User: The target is a SirA family protein from Alphaproteobacteria.

Target sequence: MAPDEEQFLDATSLKCPLPVLKAKKTLKMMQEGKTLRVISTDPGSVRDFTHFCETTGNKLIEAVEGDGIFTFRICKGVGV

Starting antibody Fv, with heavy (HC) and light (LC) chains each numbered sequentially: VH: QVQLVESGAEVKKPGSSVKVSCKASGGDFEDFVLSWVRQAPGQGPEWMGGILVFFNLPKYAPKFQGRVTITADDFAGTVYMELSSLRSEDTAMYYCAKGLEGGSPYALDVWGKGTTVTVSS VL: QSVLTQPPSVSAAPGQKVTISCSGSSSNIGRDDVSWYQQLPGTAPKLLIYDNNKRPSGIPDRFSGSKSGTSATLGITGLQTGDEADYYCGTADSSLSENVVFGGGTKLTVL

Folding the sequences together gives this model.
């Protein structure tokens, strides 16, 4: 998949729950099957994004941490 | 656009409980972070707690932990605050307020008009 | 005692400038963004400044905010009699599990 088809959300300036709320709004506008990459620095985002994907039907493809930055890749689910 | 309306004024006896409602209209209620803030006569505002409606996840100020309960009814578009074991120092104006959606959720950009809770013998 | 310290009052003449200070700590202003509120007599607070220095839509640019270290400042230029109000700073405090804290307030009198 080409990098320019992946949407990007920089949430590193935001405290929880804002990263997941902004991701929710961004995903709402995306086509099914497209991927959103989110970066965050608030460690609470790990729990928030895990819970969000489990309850909404969006698929958490990747959740990684390095150098205090949390990266999430989320595939927009069918009917979401 | 977003409007917040608290329930009517209450007069309560010491030791009882009060439940105040906050009806939201406009905007997307599920996305709101709502706070309850009180203000005693002649005093500054005091944050009691808040709730992320989407997760139905409240947080409480330590001073009120154990006495306050904040809940959301997504169907009714309404948030509730219940304060128990009332004392005379709980006499205040009670506000609900919405966190800013394009910045810190603790920057409160929409406020209700407030409702008075009076605790007297 | 408020976690955030503000002068109890300030005054200036119409057309002049005033600043209102808000002093906190490393657990609040030092780590978190500051907001400012105006409260006219008999009304709910109104957000004037968020994220240290940003104005919500409808707030004129004669209101400004800044932050340095553990302190924040609200600036008001071109004072008008309608600016006579109480002003509060607010922020989150990370030592309190992201509890919201407010200053004790500053009464602005326009002479």
């Amino acid at each position: 998949m080409a990098p320019d088809e992946e949407q990007f959300l920089d949430a590193t300036s935001l405290k929880c729950p804002l990263p997941v709320l902004k991701a929710k709004k961004t995903l709402k506008m995306m086509q099914e099957g497209k991927t959103l990459r989110v970066i965050s620095t608030d460690p609470g985002s790990v729990r928030d994004f895990t819970h969000f994907c489990e309850t909404t039907g969006n698929k958490l493809i990747e959740a990684v941490e390095g150098d205090g930055i949390f990266t999430f890749r989320i595939c927009k689910g069918v009917g979401v | 656009q977003v409007q917040l309306v608290e329930s009517g004024a209450e007069v309560k006896k010491p030791g009882s409980s009060v439940k105040v409602s906050c009806k939201a209209s406009g905007g997307d209620f599920e996305d709101f972070v709502l706070s309850w803030v009180r203000q005693a006569p002649g005093q500054g505002p005091e944050w009691m707690g808040g709730i992320l409606v989407f997760f139905n996840l409240p947080k409480y100020a330590p001073k009120f932990q154990g006495r306050v309960t904040i809940t959301a009814d997504d169907f009714a578009g309404t948030v509730y605050m219940e304060l128990s074991s009332l004392r005379s120092e709980d006499t205040a104006m009670y506000y609900c307020a919405k966190g800013l959606e394009g910045g810190s959720p603790y920057a409160l950009d929409v406020w209700g008009k407030g409702t008075t809770v009076t605790v007297s013998s | 005692q408020s976690v955030l310290t503000q002068p109890p009052s300030v005054s200036a003449a119409p057309g002049q400038k005033v600043t209102i200070s808000c002093s906190g700590s490393s657990s609040n202003i030092g780590r978190d963004d500051v907001s400012w509120y105006q409260q006219l007599p008999g009304t709910a607070p109104k957000l004037l400044i968020y994220d240290n220095n940003k104005r919500p839509s409808g707030i004129p640019d004669r209101f400004s905010g800044s932050k340095s270290g553990t302190s924040a400042t609200l600036g008001i230029t071109g004072l008008q009699t309608g600016d006579e109000a109480d002003y509060y700073c607010g922020t989150a405090d990370s030592s309190l599990s992201e509890n919201v804290v407010f200053g004790g307030g500053t009464k602005l009198t326009v002479l």

Reply: All structures and binding outcomes here come from computed predictions rather than measurements.

User: The first variant is LC Asp32 to Asn. The starting design has no reliable pose, so the old contacts are unknown. How does predicted binding compare with the start?

Reply: It is predicted to bind comparably. The pose stays uncertain, leaving no contacts to interpret, and the start remains the running best.

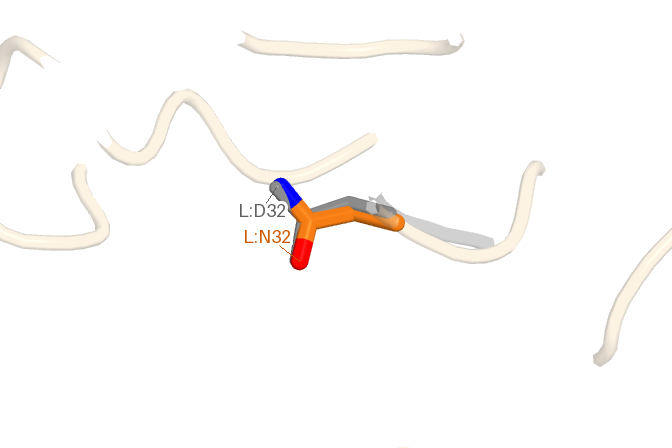
LC Asp32 to Asn, with the old binder laid onto the new pose, shows the old side chain in gray and the new in orange, with no target residue (blue in other close-ups) near enough to draw. These views use one predicted model apiece and draw its polar contacts as dashes; the discussion ignores those that don't recur across predictions.

User: Should HC Asp28 to Glu, Phe55 to Trp and Tyr106 to Asn, made together, be avoided?

Reply: Yes, predicted binding drops. Neither design settles convincingly on the target, so contacts cannot explain the loss, and no single substitution can be blamed.

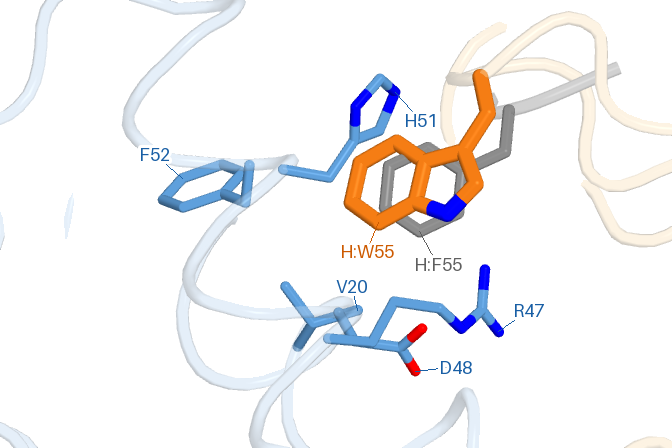
HC Phe55 to Trp is shown with target Val20, Arg47, Asp48, His51 and Phe52.

User: Say whether HC Phe55 to Ile alone hurts or helps.

Reply: It helps predicted binding, and this variant becomes the running best. A credible pose emerges, with HC Ile55 resting against the target's helical His51 and Phe52 while its backbone hydrogen-bonds to His51. A compact aliphatic side chain probably fits beside those rings better than a bulky aromatic one.

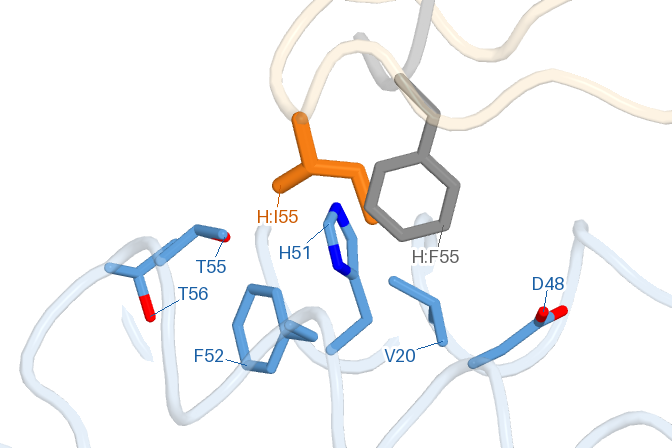
HC Phe55 to Ile is shown among target residues including His51, Phe52 and Thr55.

User: HC Leu52 touches target Pro17 and Val20, HC Leu57 lies against target Arg47, Asp48 and His51, and HC Pro58 grazes that arginine. Following Leu52 to Val, Leu57 to Gln and Pro58 to Glu, how does the binder compare with the running best?

Reply: It is predicted to bind far worse and loses its defined pose. Shortening one leucine and making the other polar may weaken two packing sites at once, though the three effects cannot be separated.

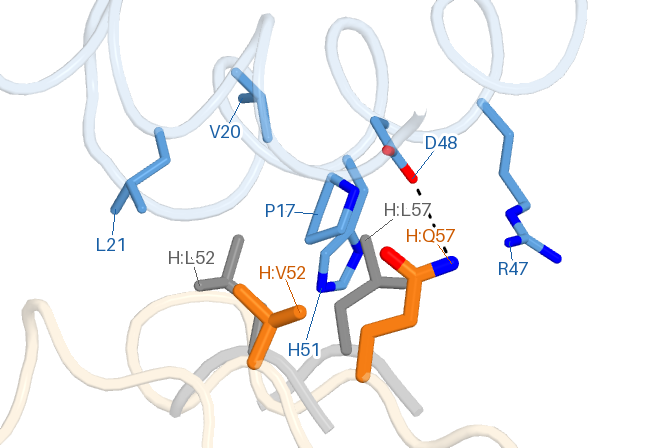
HC Leu57 to Gln and Leu52 to Val appear with target Pro17, Val20, Leu21, Arg47, Asp48 and His51.

User: HC Asn56 only brushes target His51. Should Asn56 to Leu be avoided?

Reply: Yes, modelled binding falls. Leucine still only brushes His51, while HC Asp31 loses its contact with target Leu21 and its salt bridge to target Lys25, and HC Val33 leaves target Pro17. A hydrophobic side chain here may shift the binder without gaining any packing in return.

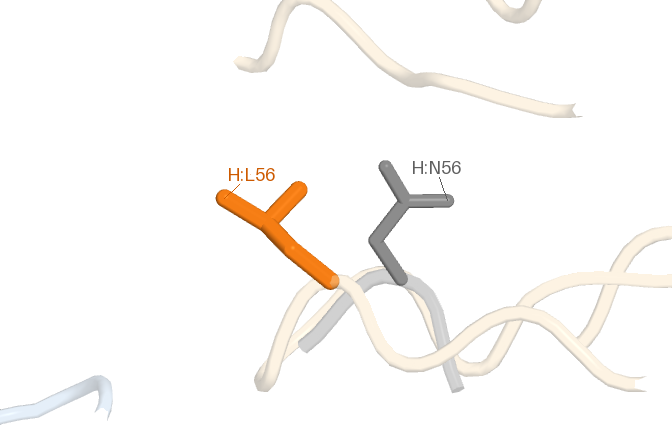
HC Asn56 to Leu is shown with no target residue near enough to draw.

User: In the running best, LC Asp32 lies against target Lys15 and forms a salt bridge with it. Does Asp32 to Asn hurt or help in this setting?

Reply: Neither, by prediction, so aspartate stays. Asparagine hydrogen-bonds to Lys15, suggesting that a neutral polar partner is enough for this loop lysine.

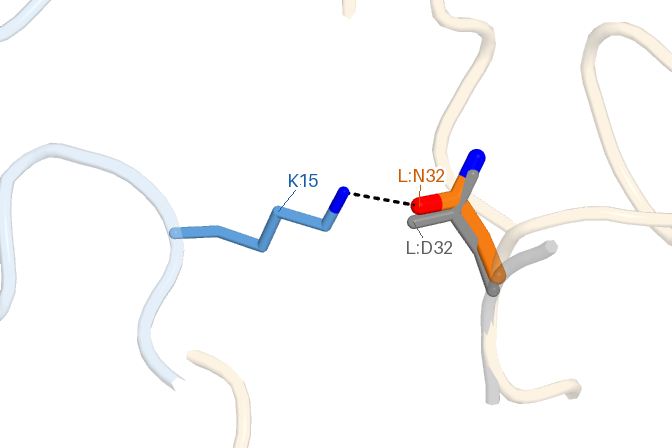
LC Asp32 to Asn is shown beside target Lys15.

User: Following HC Asn56 to Ser, at the position that skims target His51, how does binding compare?

Reply: It is computed to be comparable, and the running best stands. Serine keeps the glancing contact, and HC Ile55 gains one with target Thr55 without clear benefit. This position seems to tolerate small polar residues better than leucine.

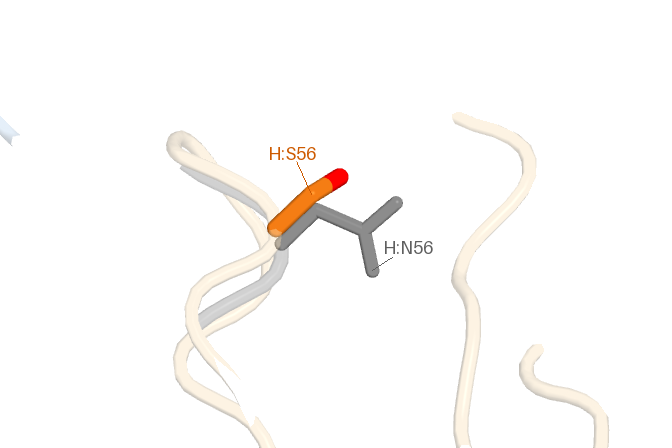
HC Asn56 to Ser appears with no target residue in drawing range.

User: HC Leu52 sits against target Pro17 and Val20. Should Leu52 to Ile be avoided?

Reply: Yes, expected binding drops, and the pose becomes unreliable. Isoleucine is the same size but branches nearer the backbone, so this hydrophobic patch probably selects for shape. That also fits the earlier loss involving the similarly branched valine.

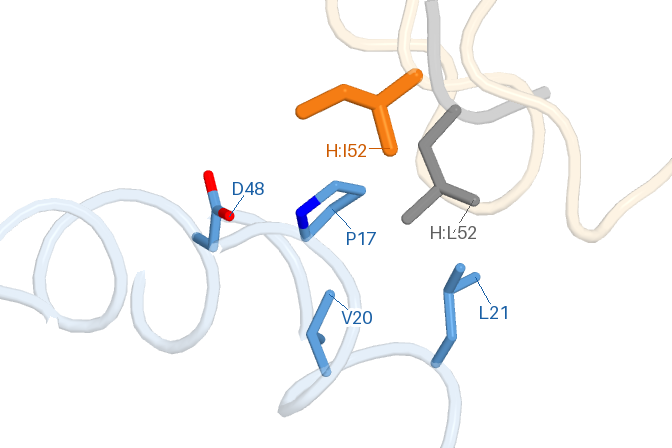
HC Leu52 to Ile is shown with target Pro17, Val20, Leu21 and Asp48.

User: Say whether LC Asp32 to Glu, which lengthens the salt-bridge partner of target Lys15, hurts or helps.

Reply: Neither in the model, and it is not carried forward. Glutamate keeps the bridge without the close packing, while HC Asp31 loses its bridge to target Lys25. The flexible Lys15 apparently accommodates either length.

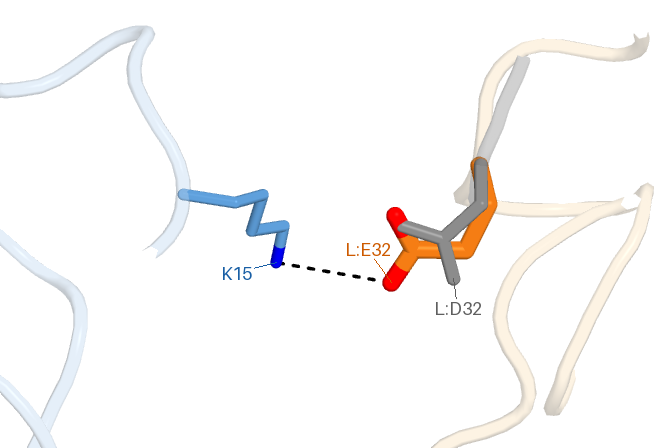
LC Asp32 to Glu is shown beside target Lys15.

User: HC Asp31 touches target Leu21 and pairs with target Lys24 and Lys25. HC Leu57 meets target Arg47, Asp48 and His51, and LC Asp32 pairs with target Lys15. How does the binder fare following HC Asp31 to Thr, HC Leu57 to Phe and LC Asp32 to Lys?

Reply: Predicted binding is far worse than the running best's, with no dependable pose. Removing two acids and adding a positive charge opposite these lysines is a plausible cause. Phenylalanine may also crowd the helix, but no effect is isolated.

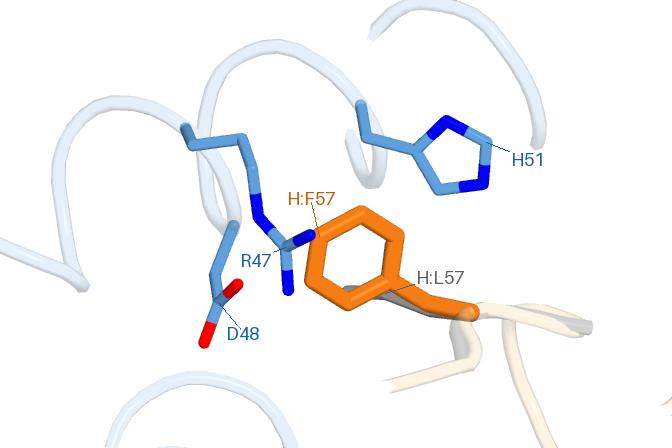
HC Leu57 to Phe, with the variant laid onto the earlier pose, appears with target Arg47, Asp48 and His51.

User: HC Val33 touches target Pro17, LC Asp32 pairs with target Lys15, and LC Ala92 has no consistent contact. Should the combination of HC Val33 to Ile, LC Asp32 to Asn and LC Ala92 to Arg be avoided?

Reply: No, it boosts predicted binding, and all three enter the running best. HC Ile33 stays on Pro17, LC Asn32 hydrogen-bonds to Lys15, and LC Arg92 hydrogen-bonds to the backbone of target Cys16. HC Glu30 also gains contact with target Lys24, and the LC Arg31 backbone bonds to Lys15.

Since Asn32 alone is neutral, the gain may come from arginine's reach to the target loop, isoleucine's extra bulk, or the substitutions acting together.

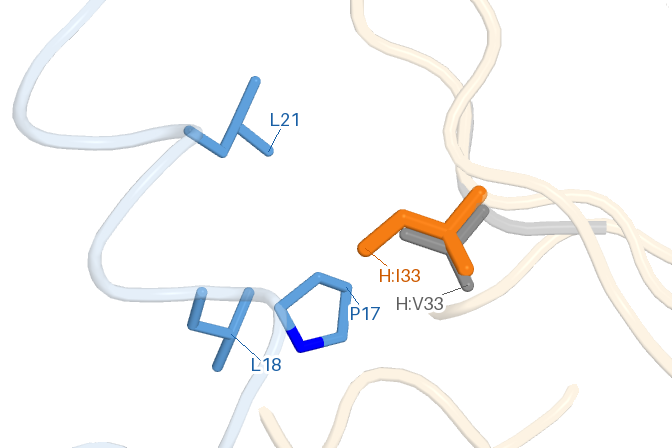
HC Val33 to Ile is shown with target Pro17, Leu18 and Leu21.

User: HC Pro58 now has no stable target contact. Does Pro58 to Thr hurt or help?

Reply: It helps modelled binding and joins the running best. The Thr58 backbone hydrogen-bonds to target Arg47, perhaps because replacing proline lets the main chain adjust. The gain comes despite losing the newly added HC Glu30 and LC Arg31 contacts and bringing LC Glu98 near the like-charged target Asp42. Removing proline is no guarantee, since the earlier triple variant with glutamate here fares far worse.

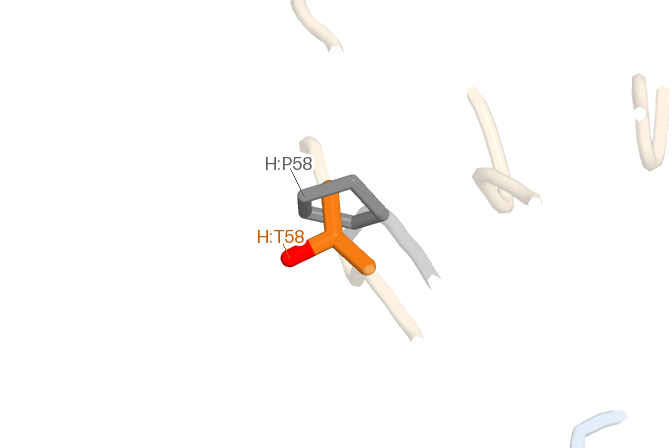
HC Pro58 to Thr is shown with no target residue close enough to draw.

User: LC Asp33 makes no lasting target contact. Following Asp33 to Glu, how does binding compare?

Reply: It is predicted to be comparable, so aspartate stays. The longer acid forms a salt bridge with target Lys15, and the LC Arg31 backbone bond to that lysine returns. These added contacts do not explain the unchanged result.

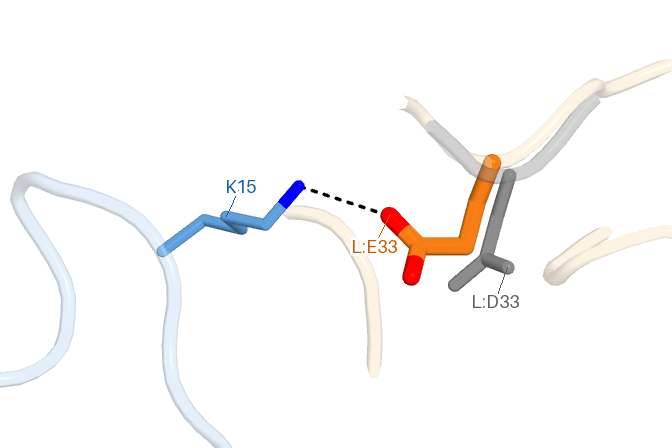
LC Asp33 to Glu is shown beside target Lys15.

User: HC Asn56 still grazes target His51. Should Asn56 to Ser be avoided in the current running best?

Reply: Not necessarily; it is again predicted to be neutral, and asparagine stays. Serine makes the same faint contact, so neither side chain seems to contribute much directly.

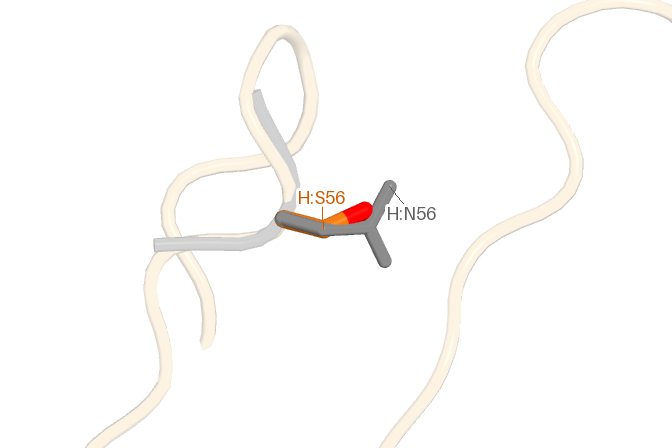
HC Asn56 to Ser is shown without any target residue near enough to include.

User: HC Phe54 nestles against target Val20, Lys24 and Phe52, HC Lys59 skims target Arg47, and HC Gly102 has no regular partner. Say whether Phe54 to Trp, Lys59 to Thr and Gly102 to Leu together hurt or help.

Reply: They hurt predicted binding greatly and are not kept. Trp54 retains Lys24 and Phe52 but trades Val20 for target Thr56. Thr59 hydrogen-bonds to Arg47, and Leu102 just reaches target Leu18. The larger ring may fit poorly, or losing glycine may strain the third HC binding loop, but the contacts do not settle the cause.

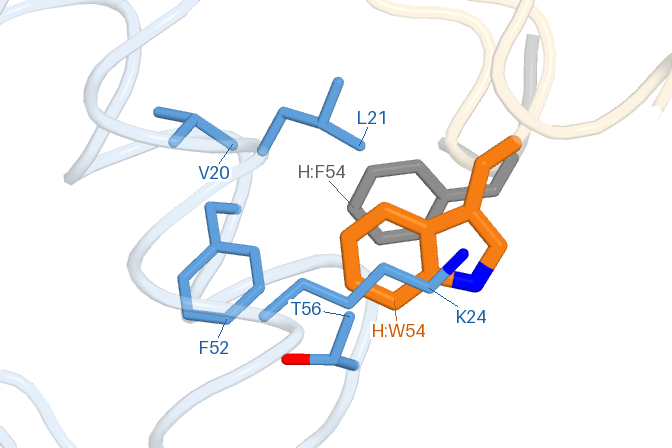
HC Phe54 to Trp appears with target Val20, Leu21, Lys24, Phe52 and Thr56.

User: Which design is best overall, and what does this target want from a binder?

Reply: The best carries HC Val33 to Ile, Phe55 to Ile and Pro58 to Thr, with LC Asp32 to Asn and Ala92 to Arg. It has a confidently modelled interface and is predicted to bind far better than the start.

Final sequence: VH: QVQLVESGAEVKKPGSSVKVSCKASGGDFEDFILSWVRQAPGQGPEWMGGILVFINLTKYAPKFQGRVTITADDFAGTVYMELSSLRSEDTAMYYCAKGLEGGSPYALDVWGKGTTVTVSS VL: QSVLTQPPSVSAAPGQKVTISCSGSSSNIGRNDVSWYQQLPGTAPKLLIYDNNKRPSGIPDRFSGSKSGTSATLGITGLQTGDEADYYCGTRDSSLSENVVFGGGTKLTVL

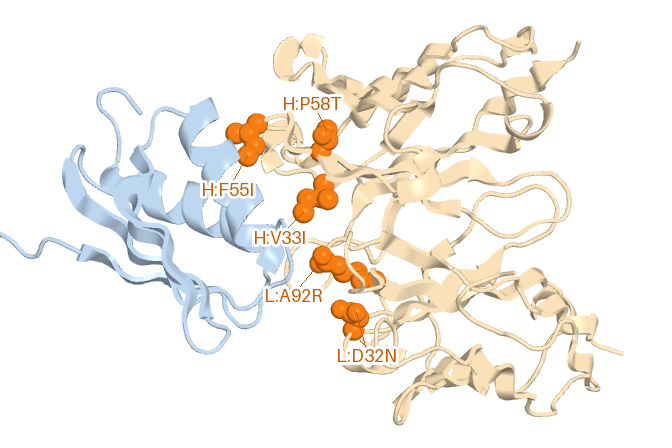
The whole final complex shows the target in pale blue, the binder in pale orange and side chains that differ from the start as orange spheres.

The predictions favor a hydrophobic center. HC Ile33, Leu52, Pro105 and Tyr106 gather around target Pro17, and HC Phe54 spans target Val20, Lys24 and Phe52. HC Ile55 and Leu57 cover the helix around target His51. Single substitutions most clearly support leucine at HC 52, isoleucine at HC 55 and threonine at HC 58, whose backbone reaches target Arg47.

Around that center, they favor acidic or polar partners for the lysines: HC Glu30 and Asp31 opposite target Lys24 and Lys25, and Asn, Asp or Glu at LC 32 opposite target Lys15. LC Arg92 bonds to the target's Cys16 backbone and pairs with its Asp42. HC 56 is best kept small and polar.

They disfavor branching near the backbone at HC 52 and leucine at HC 56. Less certainly, because the evidence comes from combined substitutions, they disfavor tryptophan at HC 54 or 55, replacing HC Leu57, and making the surface opposite the target's lysines positive.